# Minibinder variants against an Immunity protein 40 domain-containing protein

The target is an Immunity protein 40 domain-containing protein from Pseudomonadota.

Target sequence: MTFLPPELALQSISHREIVLPLNAAIEAVDYFASKQIHILGWEGWILAEDGRVGHGSAPQGTTNLEDLSPLDAAELCRQTIPIAAREWSRDHPDSTDRLHFCITILCEPVPKIART

Starting binder: NVVLIELDDGSILRVRVIERDGIPILEMEWQGKIYEFEYFVSALYPFRADGQLYYLYTTEDEEGRLQARLEPLKQ

Predicted complex (target, then binder):
């Protein structure tokens, strides 16, 4: 994960995607906002007790945040990720699955200032 | 197949899922404007109205009927 601090990257359950538990996901969102890295969306992933990873019962999340500013996209993710986590936990009170959040970013930040 | 949802402020959402070229589209009419999104179950759809950012959240009940709610993004 070339776009995250090592302490966050190590928490990802995927080598190819940024897939983080709730608290680390929020930290990653804040980090991306601080670097003006545009978050394109998030989707829910499940880590099963046996170690399998997939969508499962996870919330679908958001996609296609390209039309928002980087700060608005980050704020949307910051507010909606905890809501989805709370609702998922409420709907699955006895589950041994662990909800994670796959965060998609735009690799090249978009400059917003220098126009003629 | 329009679903009508009364929000806390008394305004009405009109939502339906239509198909366009094999792709399900969520159509929402609210306050005289029409918004379209590619439909996914249990998804959140951001949009802007009058400078305020909102999200539409959809689910399906046990019978597969569309459920939705609309929330402003807190500033």

All structures and binding effects described here are inferred by computation and have not been measured.

Variant 1. L73->Y, in a loop of the binder, is predicted to be deleterious relative to the starting design, which is the first baseline. Neither version can be placed reliably on the target, so contacts cannot explain the difference. L73 stays.

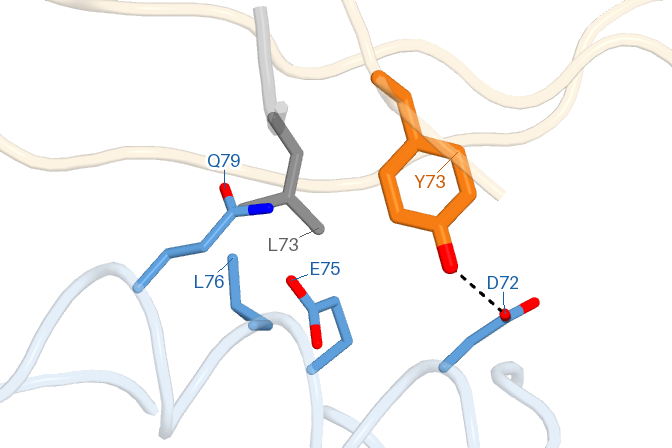
L73->Y near target D72, E75, L76 and Q79, with the old side chain in gray, the new one in orange and target residues in blue. Each close-up shows one of several predicted models, with close polar atoms joined by dashes; the text counts only contacts that most of the models share.

Variant 2. L44->E/L73->I is also predicted to be deleterious. It puts a charge on binder strand 5 and swaps the loop leucine for its isomer. The binding mode remains uncertain, and the effects of the two mutations cannot be separated. Neither is kept.

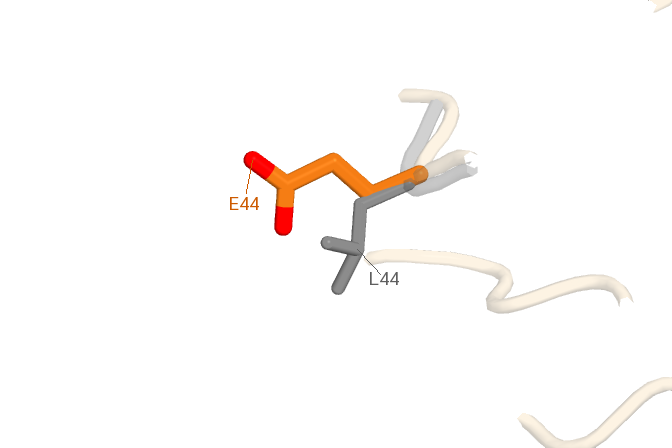
L44->E, with the old binder laid onto the new pose and no target residue close enough to draw.

Variant 3. L44->Y is predicted to be strongly beneficial and becomes the baseline. The binder now has a well-defined position, with Y44 against target W42, G61, T62, T80 and A84 and its backbone hydrogen-bonded to those of target G61 and T63. The ring probably anchors the binder between the target's strands and a helix, while the main chain pairs in the manner of a β-sheet.

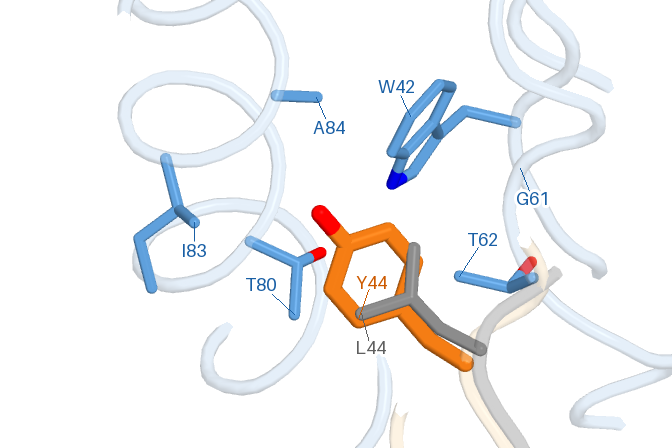
L44->Y among target W42, G61, T62, T80, I83 and A84.

Variant 4. For Y55->D, on binder strand 6, the prediction is strongly deleterious. Y55 rests against L76 and T80 on the target helix, and with aspartate the complex is no longer well defined. A short, charged side chain is probably a poor cover for this largely nonpolar patch.

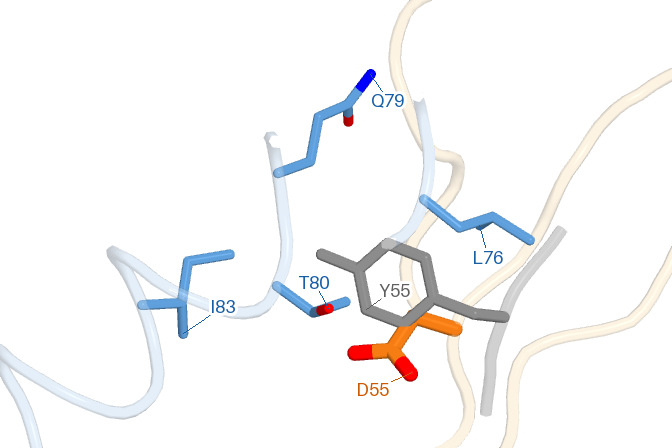
Y55->D beside target L76, Q79, T80 and I83.

Variant 5. Y44->R is predicted to be strongly deleterious. The defined binding mode that came with tyrosine disappears. Arginine is long enough to reach the site around target W42, T80 and A84, but would likely bury a charge there with no acidic partner.

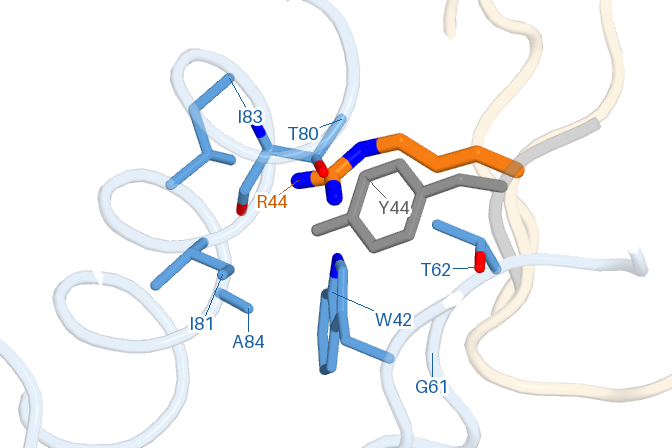
Y44->R laid onto the baseline pose, with target W42, G61, T62, T80, I81, I83 and A84.

Variant 6. A strongly deleterious effect is predicted for L73->E. In the baseline, binder L73 lies along target E75, L76 and Q79, whereas the glutamate variant has no reliable placement. Loss of nonpolar contact is a plausible cause, perhaps compounded by repulsion from target E75.

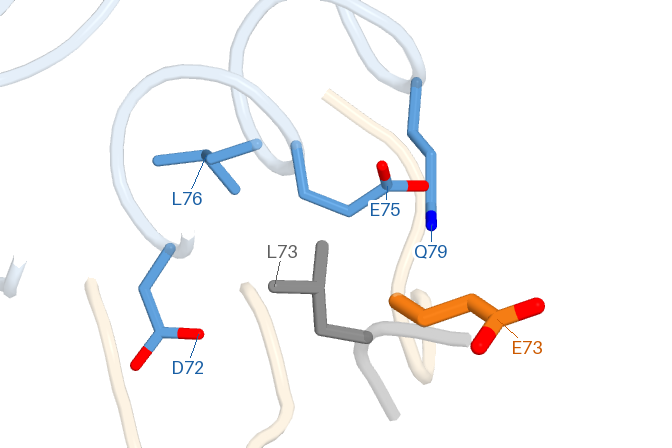
L73->E laid onto the baseline pose, with target D72, E75, L76 and Q79.

Variant 7. V41->Q/S42->T is predicted to be deleterious. Binder V41, in a loop, only grazes target Q60, and glutamine finds no lasting partner. Like the serine it replaces, binder T42 contacts target P59 and pairs with the Q60 backbone, but it lacks the backbone hydrogen bond to target G61. Elsewhere, binder F40 gains contact with target T63, binder A43 leaves target Q60, and binder Y57 loses its hydrogen bond to target E87. Either mutation could be responsible.

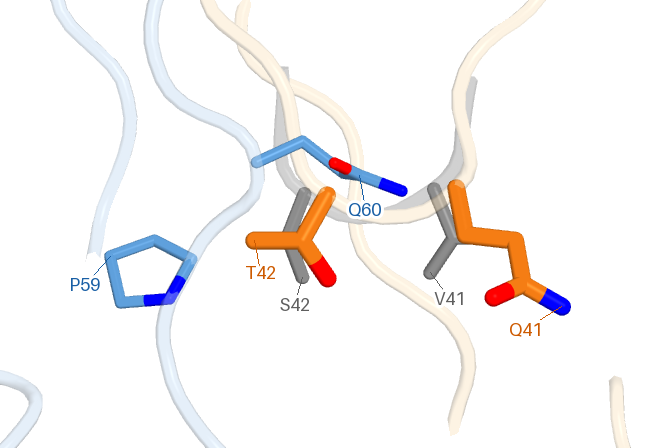
V41->Q/S42->T next to target P59 and Q60.

Variant 8. L73->K is strongly deleterious in the prediction. The contacts of leucine with target E75, L76 and Q79 again give way to an uncertain binding mode, even though lysine could complement the nearby acid. Since both charges fare badly, the position probably depends on nonpolar packing more than on charge pairing.

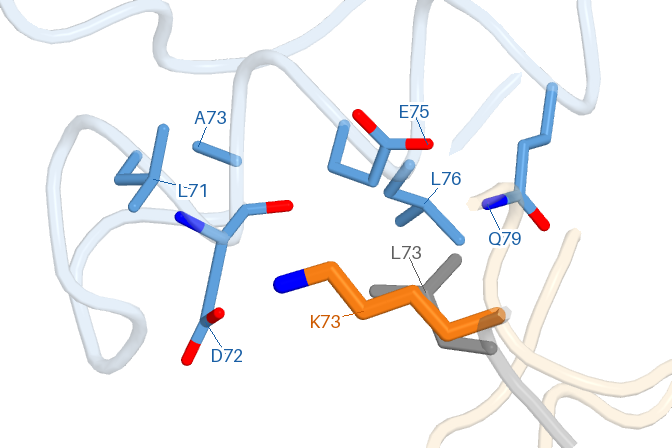
L73->K laid onto the baseline pose, with target L71, D72, A73, E75, L76 and Q79.

Variant 9. Y44->V is predicted to be neutral, and the baseline keeps tyrosine. Valine preserves the backbone hydrogen bonds to target G61 and T63 and touches G61, T62, L76 and T80, but does not reach W42 or A84. Binder Y57 trades its hydrogen bond to target E87 for packing against I83 and A84, and binder R69 comes near the like-charged target R86. A ring is evidently not essential. Valine and tyrosine both favor β-strands more than leucine does, which may explain their advantage over the starting residue.

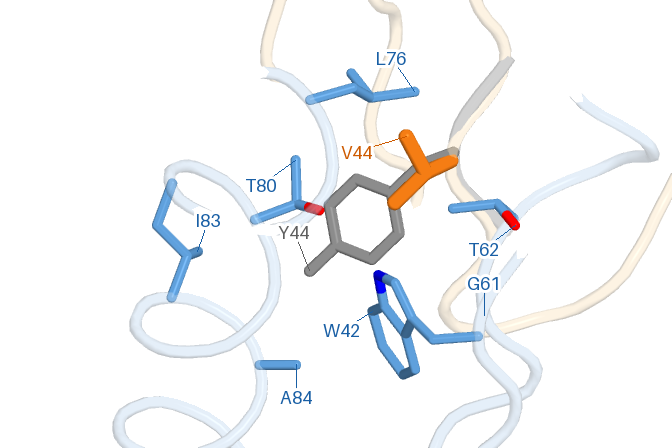
Y44->V among target W42, G61, T62, L76, T80, I83 and A84.

Variant 10. Together, L53->Y/R69->Q are predicted to be strongly deleterious. In the baseline, L53 on binder strand 6 sits against target L68 and D72, and R69 on binder strand 7 forms a salt bridge with target E87. The variant cannot be positioned with confidence. Crowding by the ring, loss of the charge pair, or both could account for this.

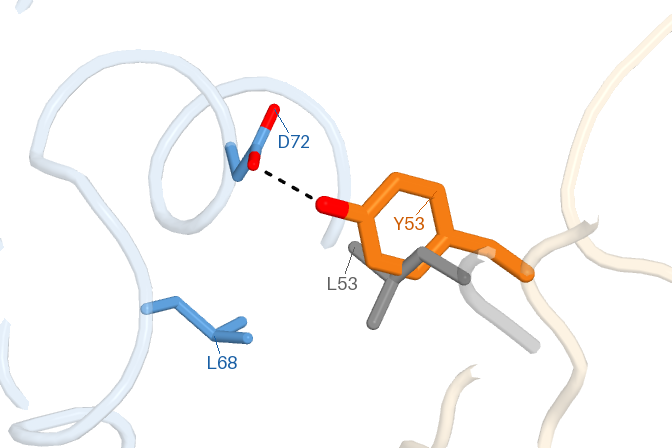
L53->Y beside target L68 and D72.

Variant 11. Y44->F is predicted to be beneficial and is carried into the baseline. Phenylalanine keeps the backbone hydrogen bonds to target G61 and T63 and the packing against W42, T80 and A84. It no longer packs against target G61 and T62 but reaches I83, as does binder Y57. Without the hydroxyl, the ring may settle more comfortably into the nonpolar part of the site.

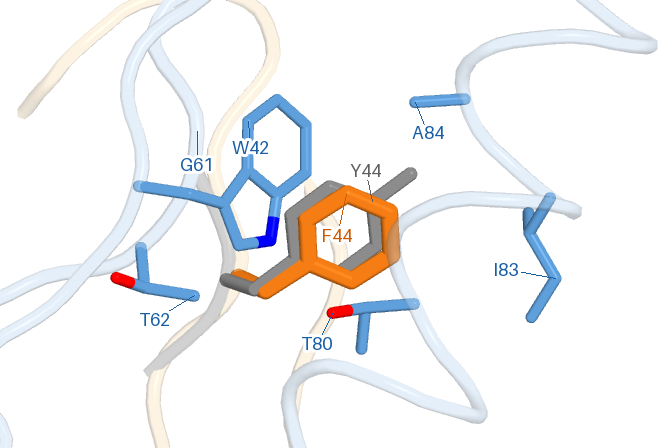
Y44->F among target W42, G61, T62, T80, I83 and A84.

Variant 12. The prediction for P46->L, on binder strand 5, is strongly deleterious. Proline nestles against target L65, L68 and L76, while leucine misses L65. Binder S42, R48 and Y57 also lose their polar links to target G61, D72 and E87, respectively. Losses this widespread suggest that the larger side chain or freer backbone shifts the binder's sheet.

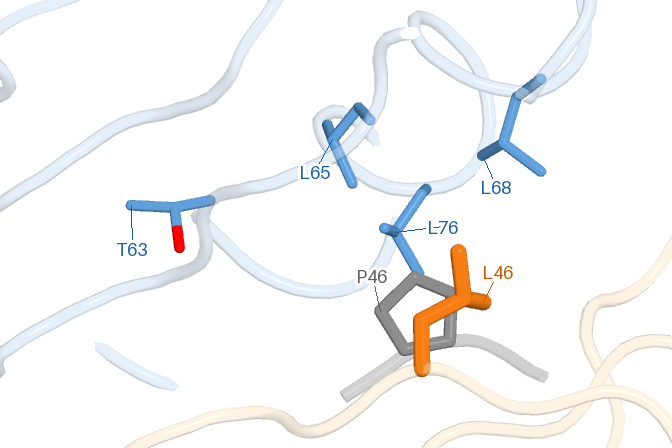
P46->L near target T63, L65, L68 and L76.

Variant 13. Y57->K, on binder strand 6, is predicted to be deleterious. Tyrosine lies against target I83 and E87 and hydrogen-bonds to the latter. Lysine forms a salt bridge with target E87 but gives up the packing, and the charge pair apparently does not make up for the lost ring.

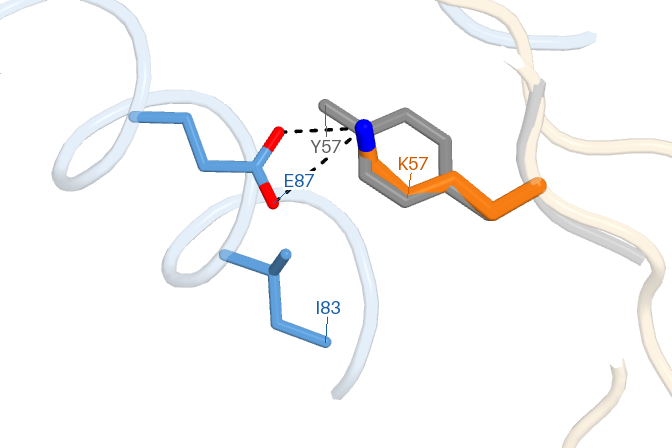
Y57->K beside target I83 and E87.

Variant 14. Y35->T/S42->N is predicted to be beneficial, and both mutations join the baseline. On binder strand 4, Y35 has no persistent target contact and T35 just brushes target L65. Binder N42 keeps the contact with target P59 and the backbone pairing with Q60, drops the bond to G61, and adds a hydrogen bond to the S57 backbone. The strand pairing shifts, so the backbone of binder F44 now bonds to target Q60 and T62 instead of G61 and T63. Binder F37 gains contact with target T62, and binder Y45 leaves target T63. The asparagine amide may support this arrangement, but neither mutation is tested alone.

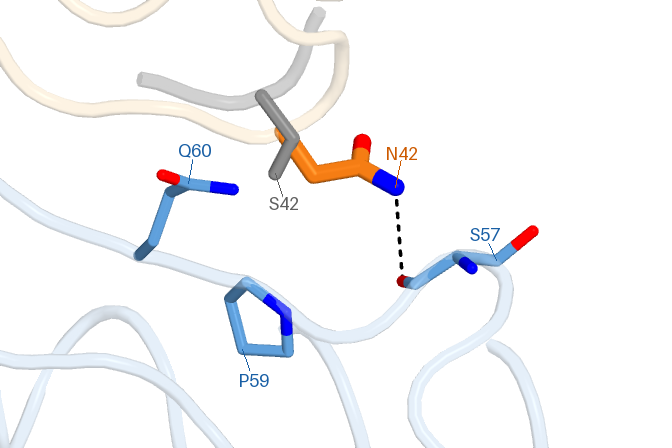
S42->N next to target S57, P59 and Q60.

Variant 15. P46->I is predicted to be strongly deleterious. Proline in this baseline contacts target T62, L65 and L68, while isoleucine contacts L65 and L76. The backbone of binder F44 switches from target Q60 back to G61, binder N42 loses its bond to target S57, and binder F37 leaves target T62. Binder Y55 gains contacts with target L76 and Q79, evidently too little to compensate. As with leucine, a bulkier residue seems to fit less well than the compact proline ring.

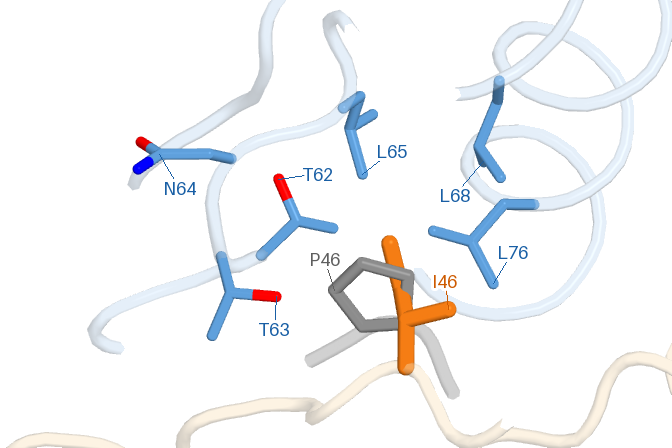
P46->I near target T62, T63, N64, L65, L68 and L76.

Variant 16. R48->V, on binder strand 5, has a strongly deleterious predicted effect. Arginine forms a salt bridge with target D72, whereas valine only skims target L68. Binder N42 also loses its hydrogen bond to target S57 and its packing against P59, and binder F37 slides from target T62 to T63. The salt bridge may help hold the whole strand in place.

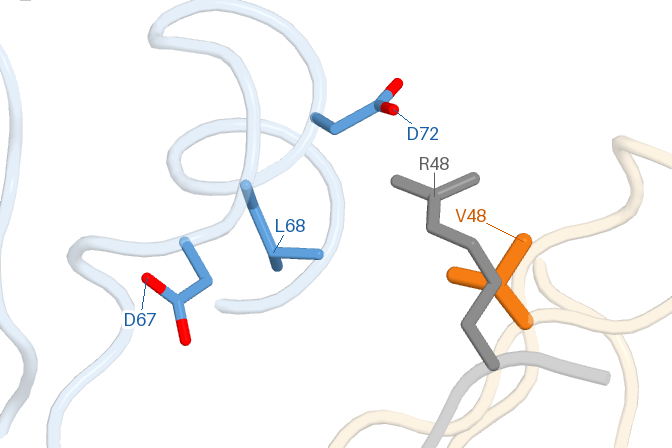
R48->V beside target D67, L68 and D72.

Variant 17. N42->D is predicted to be neutral, so asparagine stays. Aspartate retains the contact with target P59 and the backbone pairing with Q60, but lacks the hydrogen bond to S57. That bond therefore seems to contribute little on its own.

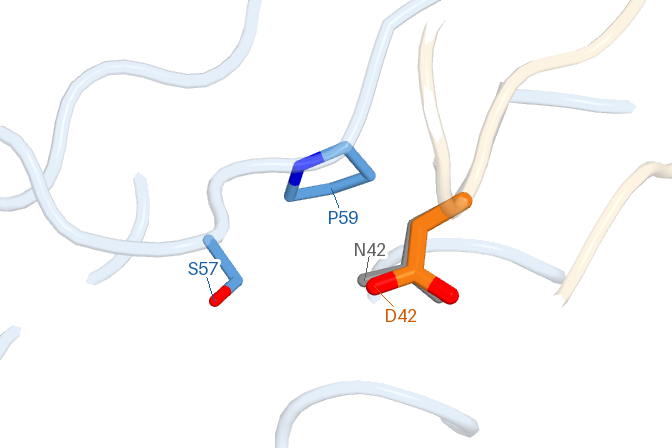
N42->D next to target S57 and P59.

Variant 18. A deleterious effect is predicted for R48->H. Histidine makes only glancing contact with target L68 and D72, and the salt bridge is gone. The backbone of binder F44 again moves from target Q60 to G61, and binder F37 from target T62 to T63. Being shorter and mostly uncharged, histidine is probably an incomplete substitute for arginine.

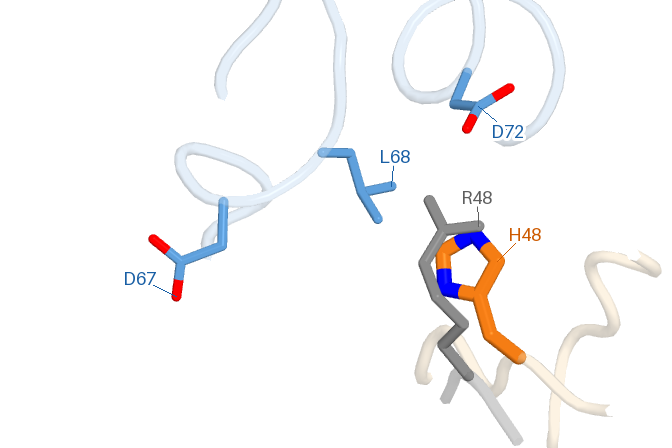
R48->H beside target D67, L68 and D72.

The best design overall is variant 14, which differs from the start by Y35->T/S42->N/L44->F. It is predicted to be far better than the starting binder, and its interface is modelled with confidence.

Final binder: NVVLIELDDGSILRVRVIERDGIPILEMEWQGKITEFEYFVNAFYPFRADGQLYYLYTTEDEEGRLQARLEPLKQ

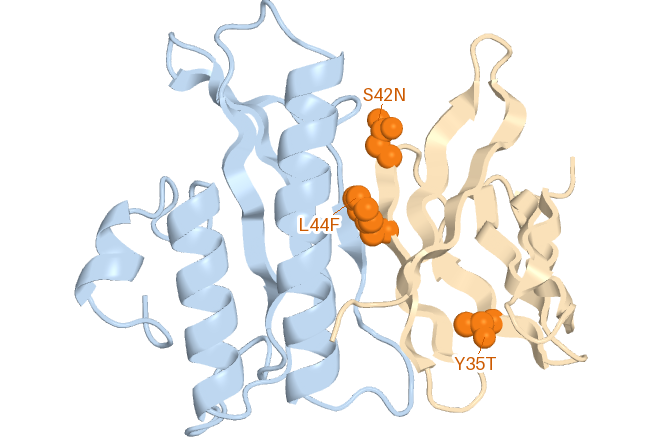
The final complex, with the target in pale blue, the binder in pale orange and the side chains that differ from the start as orange spheres.

Against this target, the predictions favor a binder strand that pairs with the target backbone at Q60 and T62 and sets a nonpolar side chain against target W42, T80, I83 and A84. Binder position 44 supplies that side chain. Phenylalanine does best, tyrosine and valine follow, and leucine and arginine do far worse. Along the same binder strand, the predictions favor proline at 46 against target L65 and L68, and arginine at 48 to pair with target D72. Binder position 42 accepts asparagine or aspartate about equally, both assessed with threonine at 35.

The target helix is best covered by binder Y55 over target T80 and I83, binder Y57 against target E87, and binder L73 along target E75, L76 and Q79. The case for keeping binder L53 and R69 is less direct, because they are only changed together. The predictions argue against charged residues at binder positions 44, 55, 57 and 73, even where an opposite charge lies nearby, against larger aliphatic residues at 46, and against giving up the salt bridge at 48.